The target was a FIVAR domain-containing protein from Enterococcus.

Target sequence: VKQLVKVPTKEVDKTNLLKIIKENEKHQEKDYTASSGKAYSEALKQAQTVADQTTATQAEVDQAEAKLRSAVKQLVKVPTKEVDKTNLLKIIKENEKH

Starting antibody Fv, with each chain numbered sequentially: VH: EVQLVQSGAEVKKPGASVKVSCKASGYNFKYKSIYWVRQAPGQGLEWIGEIFPVLVDTNFNEKFKSRATLTVDTSTSTAYLELSSLRSEDTAVYYCARGGYNIYWGQGTLVTVSS VL: DIQMTQSPSSLSASVGDRVTITCKASQNVGDELAWFQQKPGKAPKGLIRSASTLQSGVPSRFSGSGSGTDFTLTISSLQPEDFATYYCQQQYNRPLTFGQGTKVEIK

This is the structural model for those sequences.
């Protein structure tokens, strides 16, 4: 019985992982809530580590991409931290009555 | 500290080519885009194109696409712009800039094209 | 290509003035809008990214607002070091395009 030649498996494809890293290069952890910013930074670090590994499997690459994509989706910006001077002046004035 | 240090000024004749280098330091060169921008004397800023080093993924302003080549050498953390078939209107300061959450600019490279 | 139009092209102002510069995109760019400052003979310097996010080391007197097609850079109290040319740039679509610049001069 003639054995069929097995089709070679594709080399590990990191293109989508690298594209999501590129698309999100504008984000800083400090611009986001502690939990969402930290999750993003950890996912990004893992993504770059997996991208650098010549031994990474396709499953590891795909998992790192999915994790980073999810972390990006879940980013929550902190509000602008400008102090409302009107409210501050009210607080100061109220404290002066004591 | 992020730094982009560009090659020195160039004087070229029309029809020649120029290659400007941009050596990056202070960050992971592979994972941040490098933009190229020029500014003719007394004029505004004009985007030439970009490269994402690890992918060698490029985009060009159509105006420059036929004459511009963007390359990188990741072992030296250096990006290159080559512009061919130079004309007098290509006289400008050429900048590299790193994208990302903060944008950092090289010091600029004056390219003068004259007969 | 997305065209970016700044207003005004130039203005004269005094130290302490509130300065407002506008930038209008020819089509919706979401919040993908950056602002740069350039002094004569110097490279541009990043001020604001994503319409309103200050870059590291940029003084809090600078602020950006807007989304879609209409964007504003505000300097709340102009300082001597703020006399420069200011550029907006859309980063939504390639090619990336700059406004023509707004020169802020000493009155």
């Amino acid at each position: 019985v003639k054995q069929l030649v097995k089709v070679p498996t594709k080399e590990v494809d990191k293109t989508n992982l690298l594209k999501i890293i590129k698309e999100n290069e504008k984000h800083q952890e400090k611009d986001y809530t502690a939990s969402s910013g930290k999750a993003y930074s950890e996912a990004l670090k893992q993504a770059q580590t997996v991208a650098d590994q010549t031994t990474a499997t396709q499953a590891e690459v795909d998992q790192a991409e999915a994790k980073l994509r999810s972390a990006v989706k879940q980013l929550v910006k902190v509000p602008t931290k400008e102090v409302d001077k009107t409210n501050l002046l009210k607080i100061i004035k109220e404290n002066e009555k004591h | 500290e992020v730094q982009l240090v560009q090659s020195g000024a160039e004087v070229k004749k029309p029809g020649a080519s120029v290659k400007v280098s941009c050596k990056a330091s202070g960050y992971n060169f592979k994972y941040k885009s490098i933009y190229w921008v020029r500014q003719a004397p007394g004029q505004g800023l004009e985007w030439i194109g970009e490269i994402f080093p690890v992918l060698v993924d490029t985009n060009f302003n159509e105006k420059f696409k036929s004459r511009a080549t963007l390359t990188v050498d990741t072992s030296t953390s250096t990006a290159y712009l080559e512009l061919s078939s130079l004309r007098s209107e290509d006289t400008a300061v050429y900048y590299c800039a790193r994208g990302g959450y903060n944008i950092y600019w090289g010091q600029g490279t004056l390219v003068t094209v004259s007969s | 290509d997305i065209q970016m139009t700044q207003s005004p092209s130039s203005l004269s102002a005094s130290v302490g003035d509130r300065v407002t510069i506008t930038c209008k995109a020819s089509q919706n760019v979401g919040d993908e809008l950056a602002w740069f400052q350039q002094k004569p003979g110097k490279a541009p310097k990043g001020l604001i990214r994503s319409a309103s996010t200050l870059q590291s080391g940029v003084p809090s007197r600078f602020s950006g607002s807007g989304s879609g097609t209409d964007f504003t850079l505000t300097i709340s109290s102009l300082q001597p070091e703020d006399f420069a040319t200011y550029y907006c740039q859309q980063q939504y679509n390639r090619p990336l395009t700059f406004g023509q610049g707004t020169k802020v001069e000493i009155k």

All structures and changes in binding described here were predicted, not measured.

## Variant 1: VL 91

VL Q91→N left predicted binding about the same. Neither glutamine nor the shorter asparagine made steady contact with the target from this CDR-L3 position. The starting design remained the template.

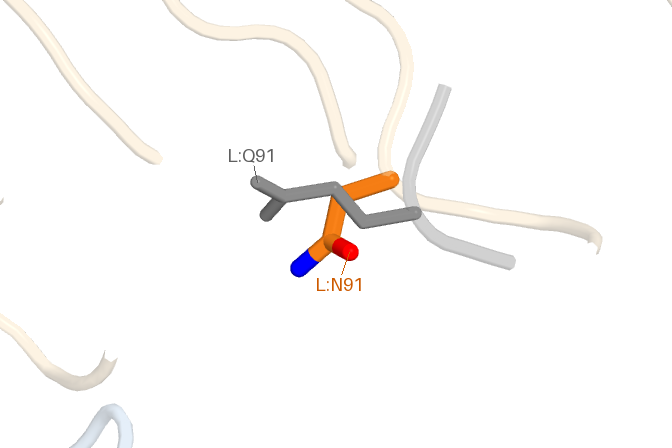
VL Q91→N, with the old side chain gray and the new one orange; target residues, blue in close-ups, were too distant to draw. In every panel, a dashed line is a polar contact in that particular model; the discussion ignores those that don't recur across predictions.

## Variant 2: VH 99

VH G99→I was computed to be neutral and was not kept. Despite its added bulk in CDR-H3, isoleucine only grazed target E25, as glycine had.

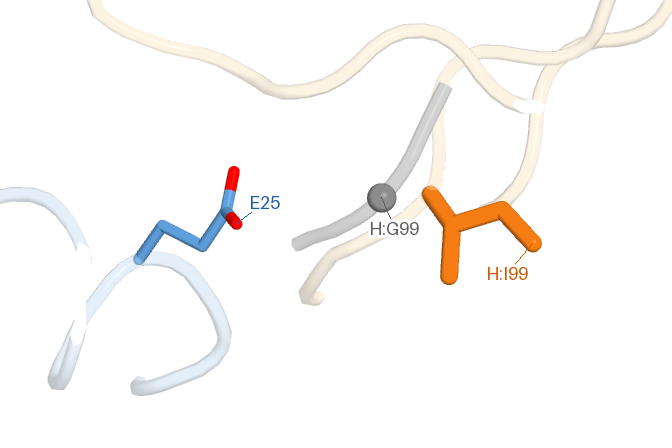
VH G99→I beside target E25.

## Variant 3: VH 31, 35 and 57

VH Y31→D + Y35→F + D57→S was predicted to impair binding severely and was discarded. In the template, VH Y31 lay against target L18, I21, Q48, A51 and D52 and hydrogen-bonded to D52. VH D57 formed a salt bridge with target K22, while VH Y35 had no steady contact. The variant could not be placed reliably. Trading an aromatic ring for a negative charge near target D52 was a plausible cause, but that replacement was not tested alone.

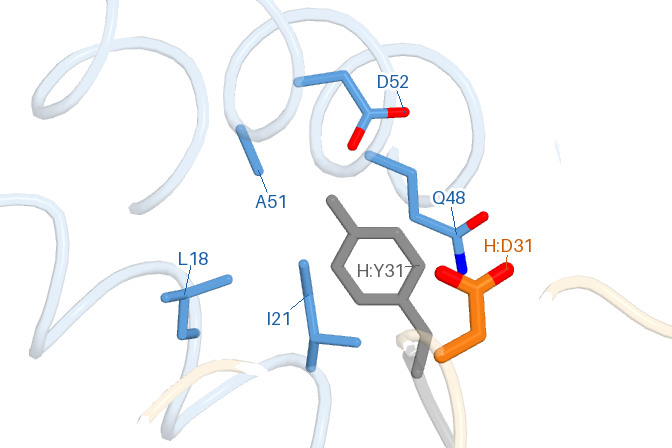
VH Y31→D, overlaid on the template's pose, with target L18, I21, Q48, A51 and D52.

## Variant 4: VH 31

With VH Y31→R, the modelled interaction got weaker, so tyrosine stayed. Arginine formed a salt bridge with target D52 and still touched L18, but gave up the packing against I21, Q48 and A51. VH K30 lost its own bridge to target D52, and VH K32 and S33 lost backbone-mediated hydrogen bonds with target E25. A new contact between VH L55 and target T15 did not compensate. The broad ring probably both covered this helical surface and held CDR-H1 in position.

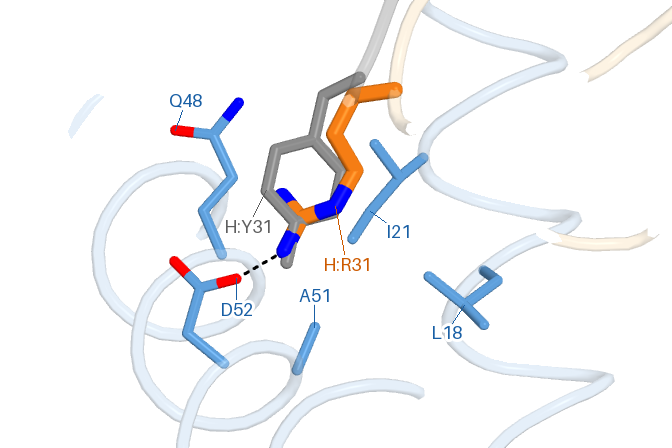
VH Y31→R among target L18, I21, Q48, A51 and D52.

## Variant 5: VH 33, 52 and 57

VH S33→A + F52→Q + D57→P was computed to be highly unfavorable and was dropped. It removed the hydroxyl that bonded to target E25, along with the ring and the charge that engaged target K22. Proline may also have distorted CDR-H2, but with no dependable model of the complex these explanations could not be checked.

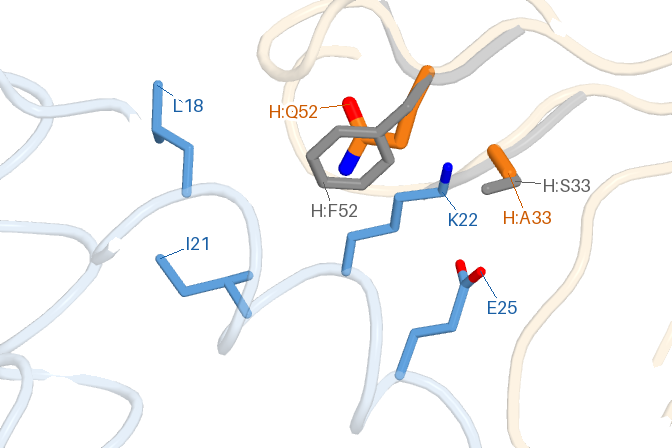
VH S33→A + F52→Q, overlaid on the template's pose, with target L18, I21, K22 and E25.

## Variant 6: VH 56

VH V56→G was predicted to improve binding, and the variant became the template. Neither residue touched the target steadily, so contacts did not explain the gain. Glycine allows backbone angles that valine resists and may have relaxed the CDR-H2 loop.

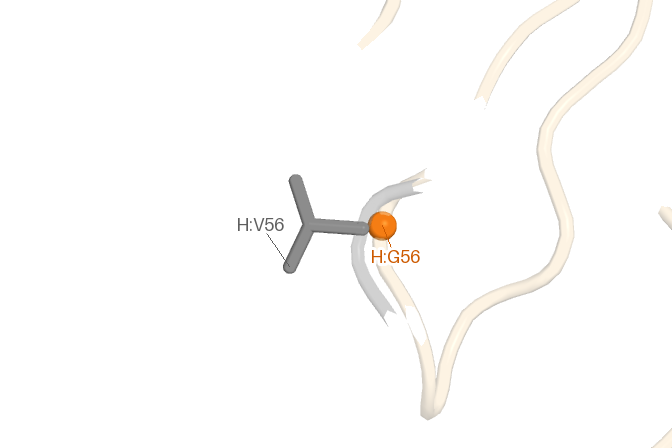
VH V56→G, with no target residue near enough to draw.

## Variant 7: VL 52

The modelled interaction hardly changed with VL S52→E, and the template was retained. Serine in CDR-L2 had brushed target T80, whereas glutamate found no steady partner. A salt bridge present in the template, from framework residue VL R49 to target D31, also disappeared without evident cost.

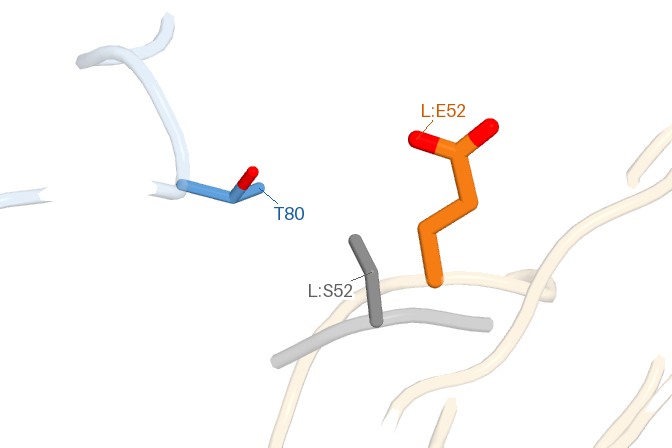
VL S52→E near target T80.

## Variant 8: VH 33, 57 and 101

VH S33→I + D57→N + Y101→A made the modelled interaction much weaker and was set aside. Isoleucine packed against target K22 and E25 and kept the backbone hydrogen bond to E25, but could not supply serine's side-chain bond. Asparagine lost the salt bridge to target K22. Alanine still met target K26 and Q28, but lost H27 and a backbone bond to E25, while VH F52 lost contact with target I21. Poorer polar pairing around target K22 and E25 may have been responsible, though no single replacement could be blamed.

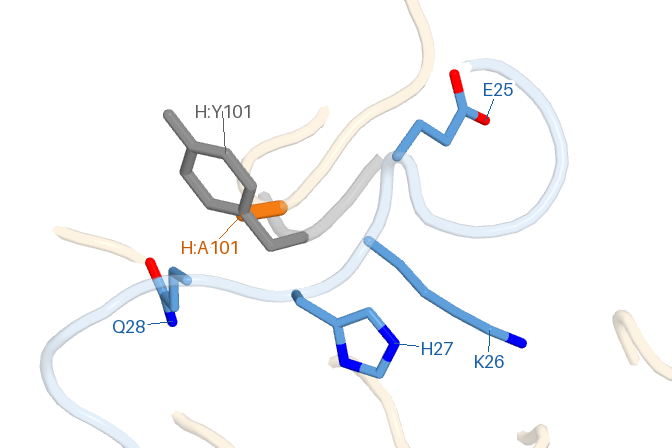
VH Y101→A with target E25, K26, H27 and Q28.

## Variant 9: VH 31, VL 32 and 49

VH Y31→W + VL E32→T + VL R49→D was computed to be strongly unfavorable and was not adopted. Tryptophan covered much the same surface as tyrosine but made no hydrogen bond to target D52. The VL replacements removed the salt bridges to target K26 and D31, respectively. New hydrogen bonds, from VH N102 to target Q28 and from the VL L54 backbone to target K30, apparently could not offset these losses.

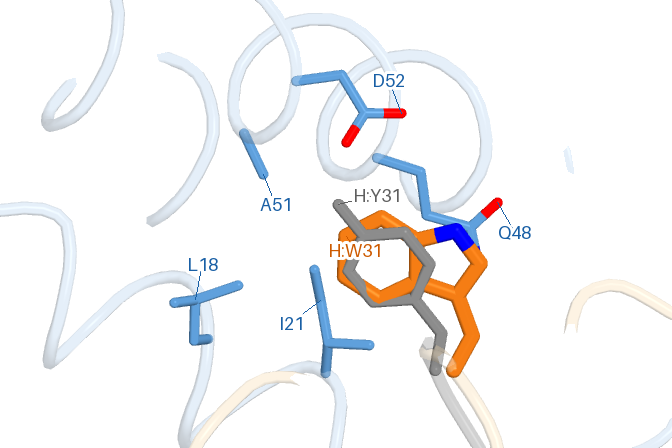
VH Y31→W against target L18, I21, Q48, A51 and D52.

## Variant 10: VH 33, 52 and 57 again

Predicted binding was greatly impaired by VH S33→I + F52→L + D57→N, so the template stood. No trustworthy pose emerged. As in variant 5, the hydroxyl facing target E25, the ring against target I21 and K22, and the charge paired with K22 were removed together. This suggested that aliphatic and neutral side chains could not stand in for that group as a whole.

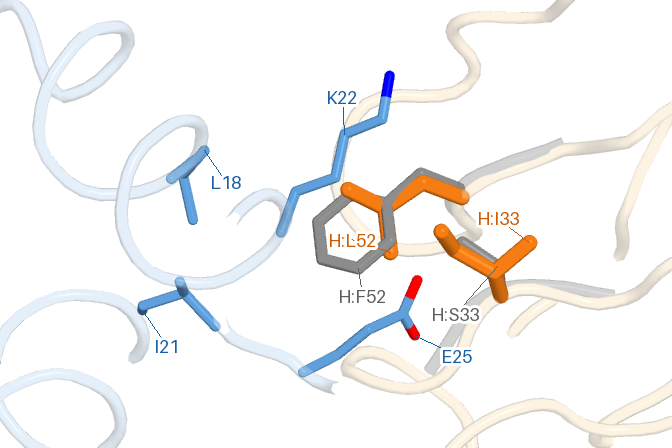
VH S33→I + F52→L, overlaid on the template's pose, with target L18, I21, K22 and E25.

## Variant 11: VH 31 and 101, VL 49

With VH Y31→H + VH Y101→T + VL R49→Y, the modelled interaction got far weaker, and none was kept. Histidine preserved the hydrogen bond to target D52 but no longer packed against A51 or D52. Threonine bonded to target Q28 while losing H27 and the backbone bond to E25. The new VL tyrosine exchanged a salt bridge for hydrogen bonds to target K30 and D31. Elsewhere, VH N28 gained a bond to target D52 and VH F52 lost target I21. The added hydrogen bonds seemed a poor trade for the contacts given up.

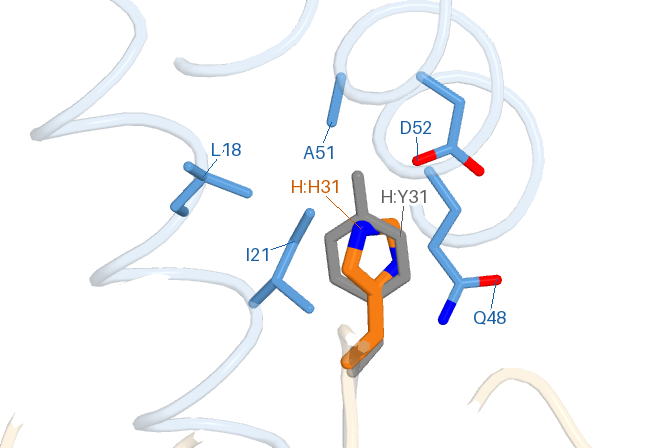
VH Y31→H, with the template overlaid on the variant's pose, beside target L18, I21, Q48, A51 and D52.

## Variant 12: VH 30

VH K30→A had no clear effect on predicted binding and was not carried forward. Alanine lost the salt bridge to target D52 and made no steady contact in its place. The bridge probably contributed little, as is common when a flexible lysine can interact with water instead.

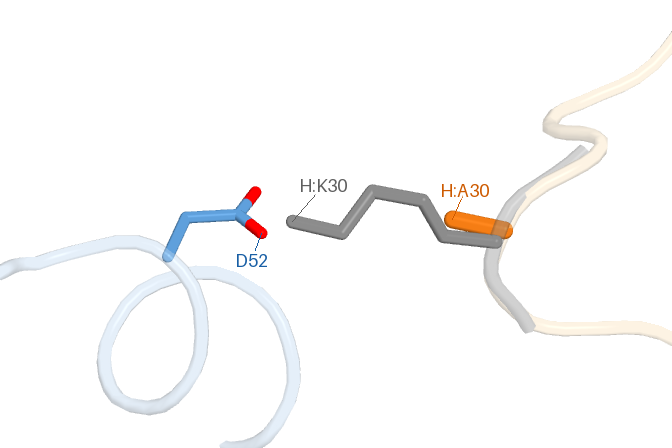
VH K30→A near target D52.

## Variant 13: VH 30 and 32, VL 96

VH K30→R + VH K32→F + VL L96→Y was computed to be about neutral, leaving the template unchanged. Arginine maintained the bridge to target D52. Phenylalanine lost lysine's hydrogen bond to the target E25 backbone and only skimmed that residue, while tyrosine just reached target K26. VL R94 also came close to the like-charged target K22. These effects may have been small or may have cancelled.

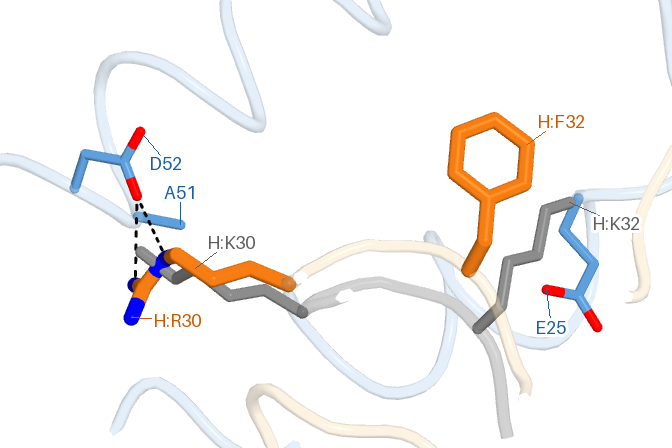
VH K30→R + K32→F with target E25, A51 and D52.

## Variant 14: VH 32 and 100, VL 52

VH K32→L + VH G100→A + VL S52→E made the modelled interaction stronger, and all three entered the template. Leucine packed against target E25 where lysine had bonded to its backbone. Alanine added a faint contact with target Q28 to those with E25 and K26, and glutamate, like serine, only brushed target T80. Since VL S52→E had been neutral alone, the VH pair was the likelier source, perhaps through closer packing around target E25, but neither was tested separately.

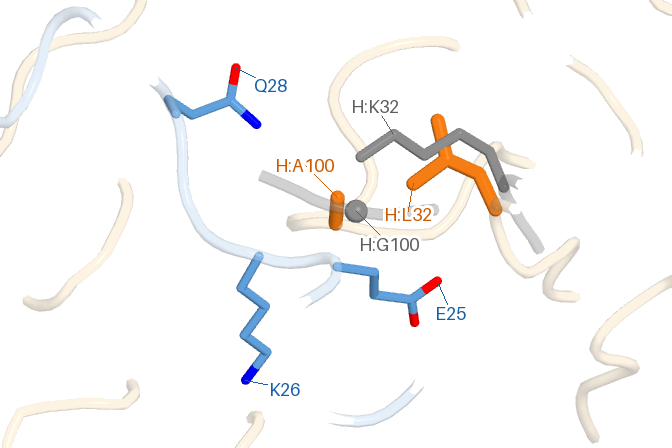
VH K32→L + G100→A with target E25, K26 and Q28.

## Variant 15: VH 31, 35 and 55

VH Y31→K + Y35→W + L55→I was predicted to impair binding sharply and was rejected. The variant's placement was uncertain. In the template, VH Y31 covered its helical patch and bonded to target D52 and the Q48 backbone, VH Y35 lightly touched target E25, and VH L55 rested on target L18. Losing VH Y31 fitted the earlier results, although the bulkier tryptophan or differently branched isoleucine could also have contributed.

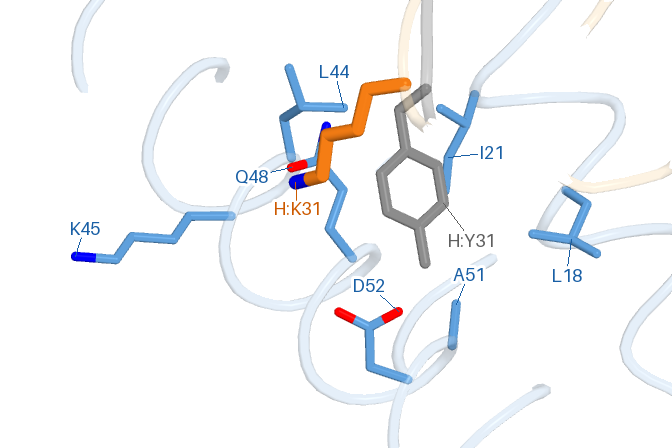
VH Y31→K, overlaid on the template's pose, with target L18, I21, L44, K45, Q48, A51 and D52.

## Variant 16: VH 35

Predicted binding stayed level with VH Y35→M, which was not retained. Methionine lost tyrosine's marginal contact with target E25, suggesting that this ring added little to the interface.

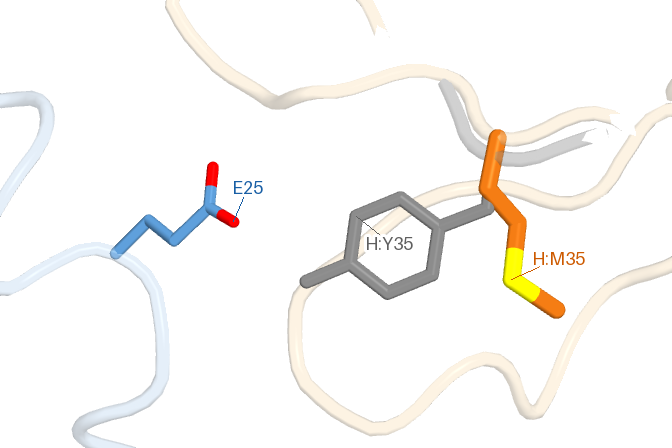
VH Y35→M near target E25.

## Variant 17: VH 57, 100 and 101

VH D57→S + A100→G + Y101→A was computed to be favorable and became the template. Serine gave up the salt bridge to target K22, but VH E50 took it over. VH Y101 had packed against target K26 and bonded to its backbone. Now VH A101 rested on target Q28, and both it and the restored VH G100 bonded to target E25 through their backbones. VH N102 gained a hydrogen bond to target Q28, VH F52 shifted from target I21 to L18, and VH N28 lost a bond to target Q48.

Smaller side chains may have let CDR-H3 settle against the target loop. VH D57→S and Y101→A had each appeared in a variant computed to be highly unfavorable, so those earlier losses probably depended on the accompanying replacements or on the template.

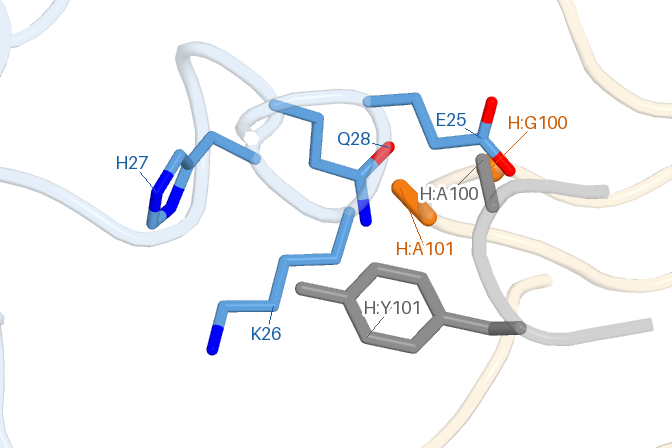
VH A100→G + Y101→A, with the previous template overlaid on the variant's pose, beside target E25, K26, H27 and Q28.

## The final design and the target's preferences

Variant 17 was the best design overall, with a confidently modelled interface and far better predicted binding than the start. It carried VH K32→L + V56→G + D57→S + Y101→A and VL S52→E.

Final sequence: VH: EVQLVQSGAEVKKPGASVKVSCKASGYNFKYLSIYWVRQAPGQGLEWIGEIFPVLGSTNFNEKFKSRATLTVDTSTSTAYLELSSLRSEDTAVYYCARGGANIYWGQGTLVTVSS VL: DIQMTQSPSSLSASVGDRVTITCKASQNVGDELAWFQQKPGKAPKGLIRSAETLQSGVPSRFSGSGSGTDFTLTISSLQPEDFATYYCQQQYNRPLTFGQGTKVEIK

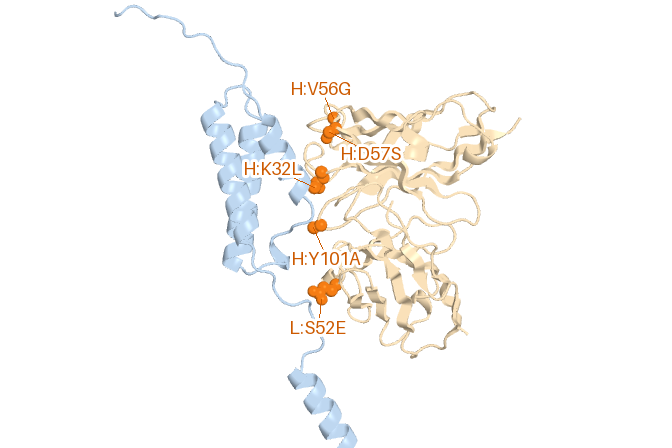
The final complex, with the target pale blue, the binder pale orange and side chains that differ from the start as orange spheres.

The predictions most consistently favored tyrosine at VH 31, which packed across target L18, I21, Q48 and A51 and hydrogen-bonded to D52. Hydrophobic VH F52, V54 and L55 also covered target L18. Around target E25, the favored arrangement combined a small hydroxyl at VH 33, leucine at VH 32 and backbone bonds from small residues at VH 100 and 101, with VH N102 bonding to target Q28. Glycine at VH 56 was the only replacement predicted to help on its own.

The favored designs also supplied acidic partners for target lysines: VH D57 or E50 for K22 and VL E32 for K26. In the final model, VL D31 paired with target K77 and VL R49 with target D31, though the latter bridge, like that of VH K30, appeared dispensable.

The predictions argued against replacing VH Y31, although only arginine was tried alone, and against stripping the partners of target K22 and E25 together. Individual replacements at VH 35, VH 99, VL 52 and VL 91 offered no predicted gain.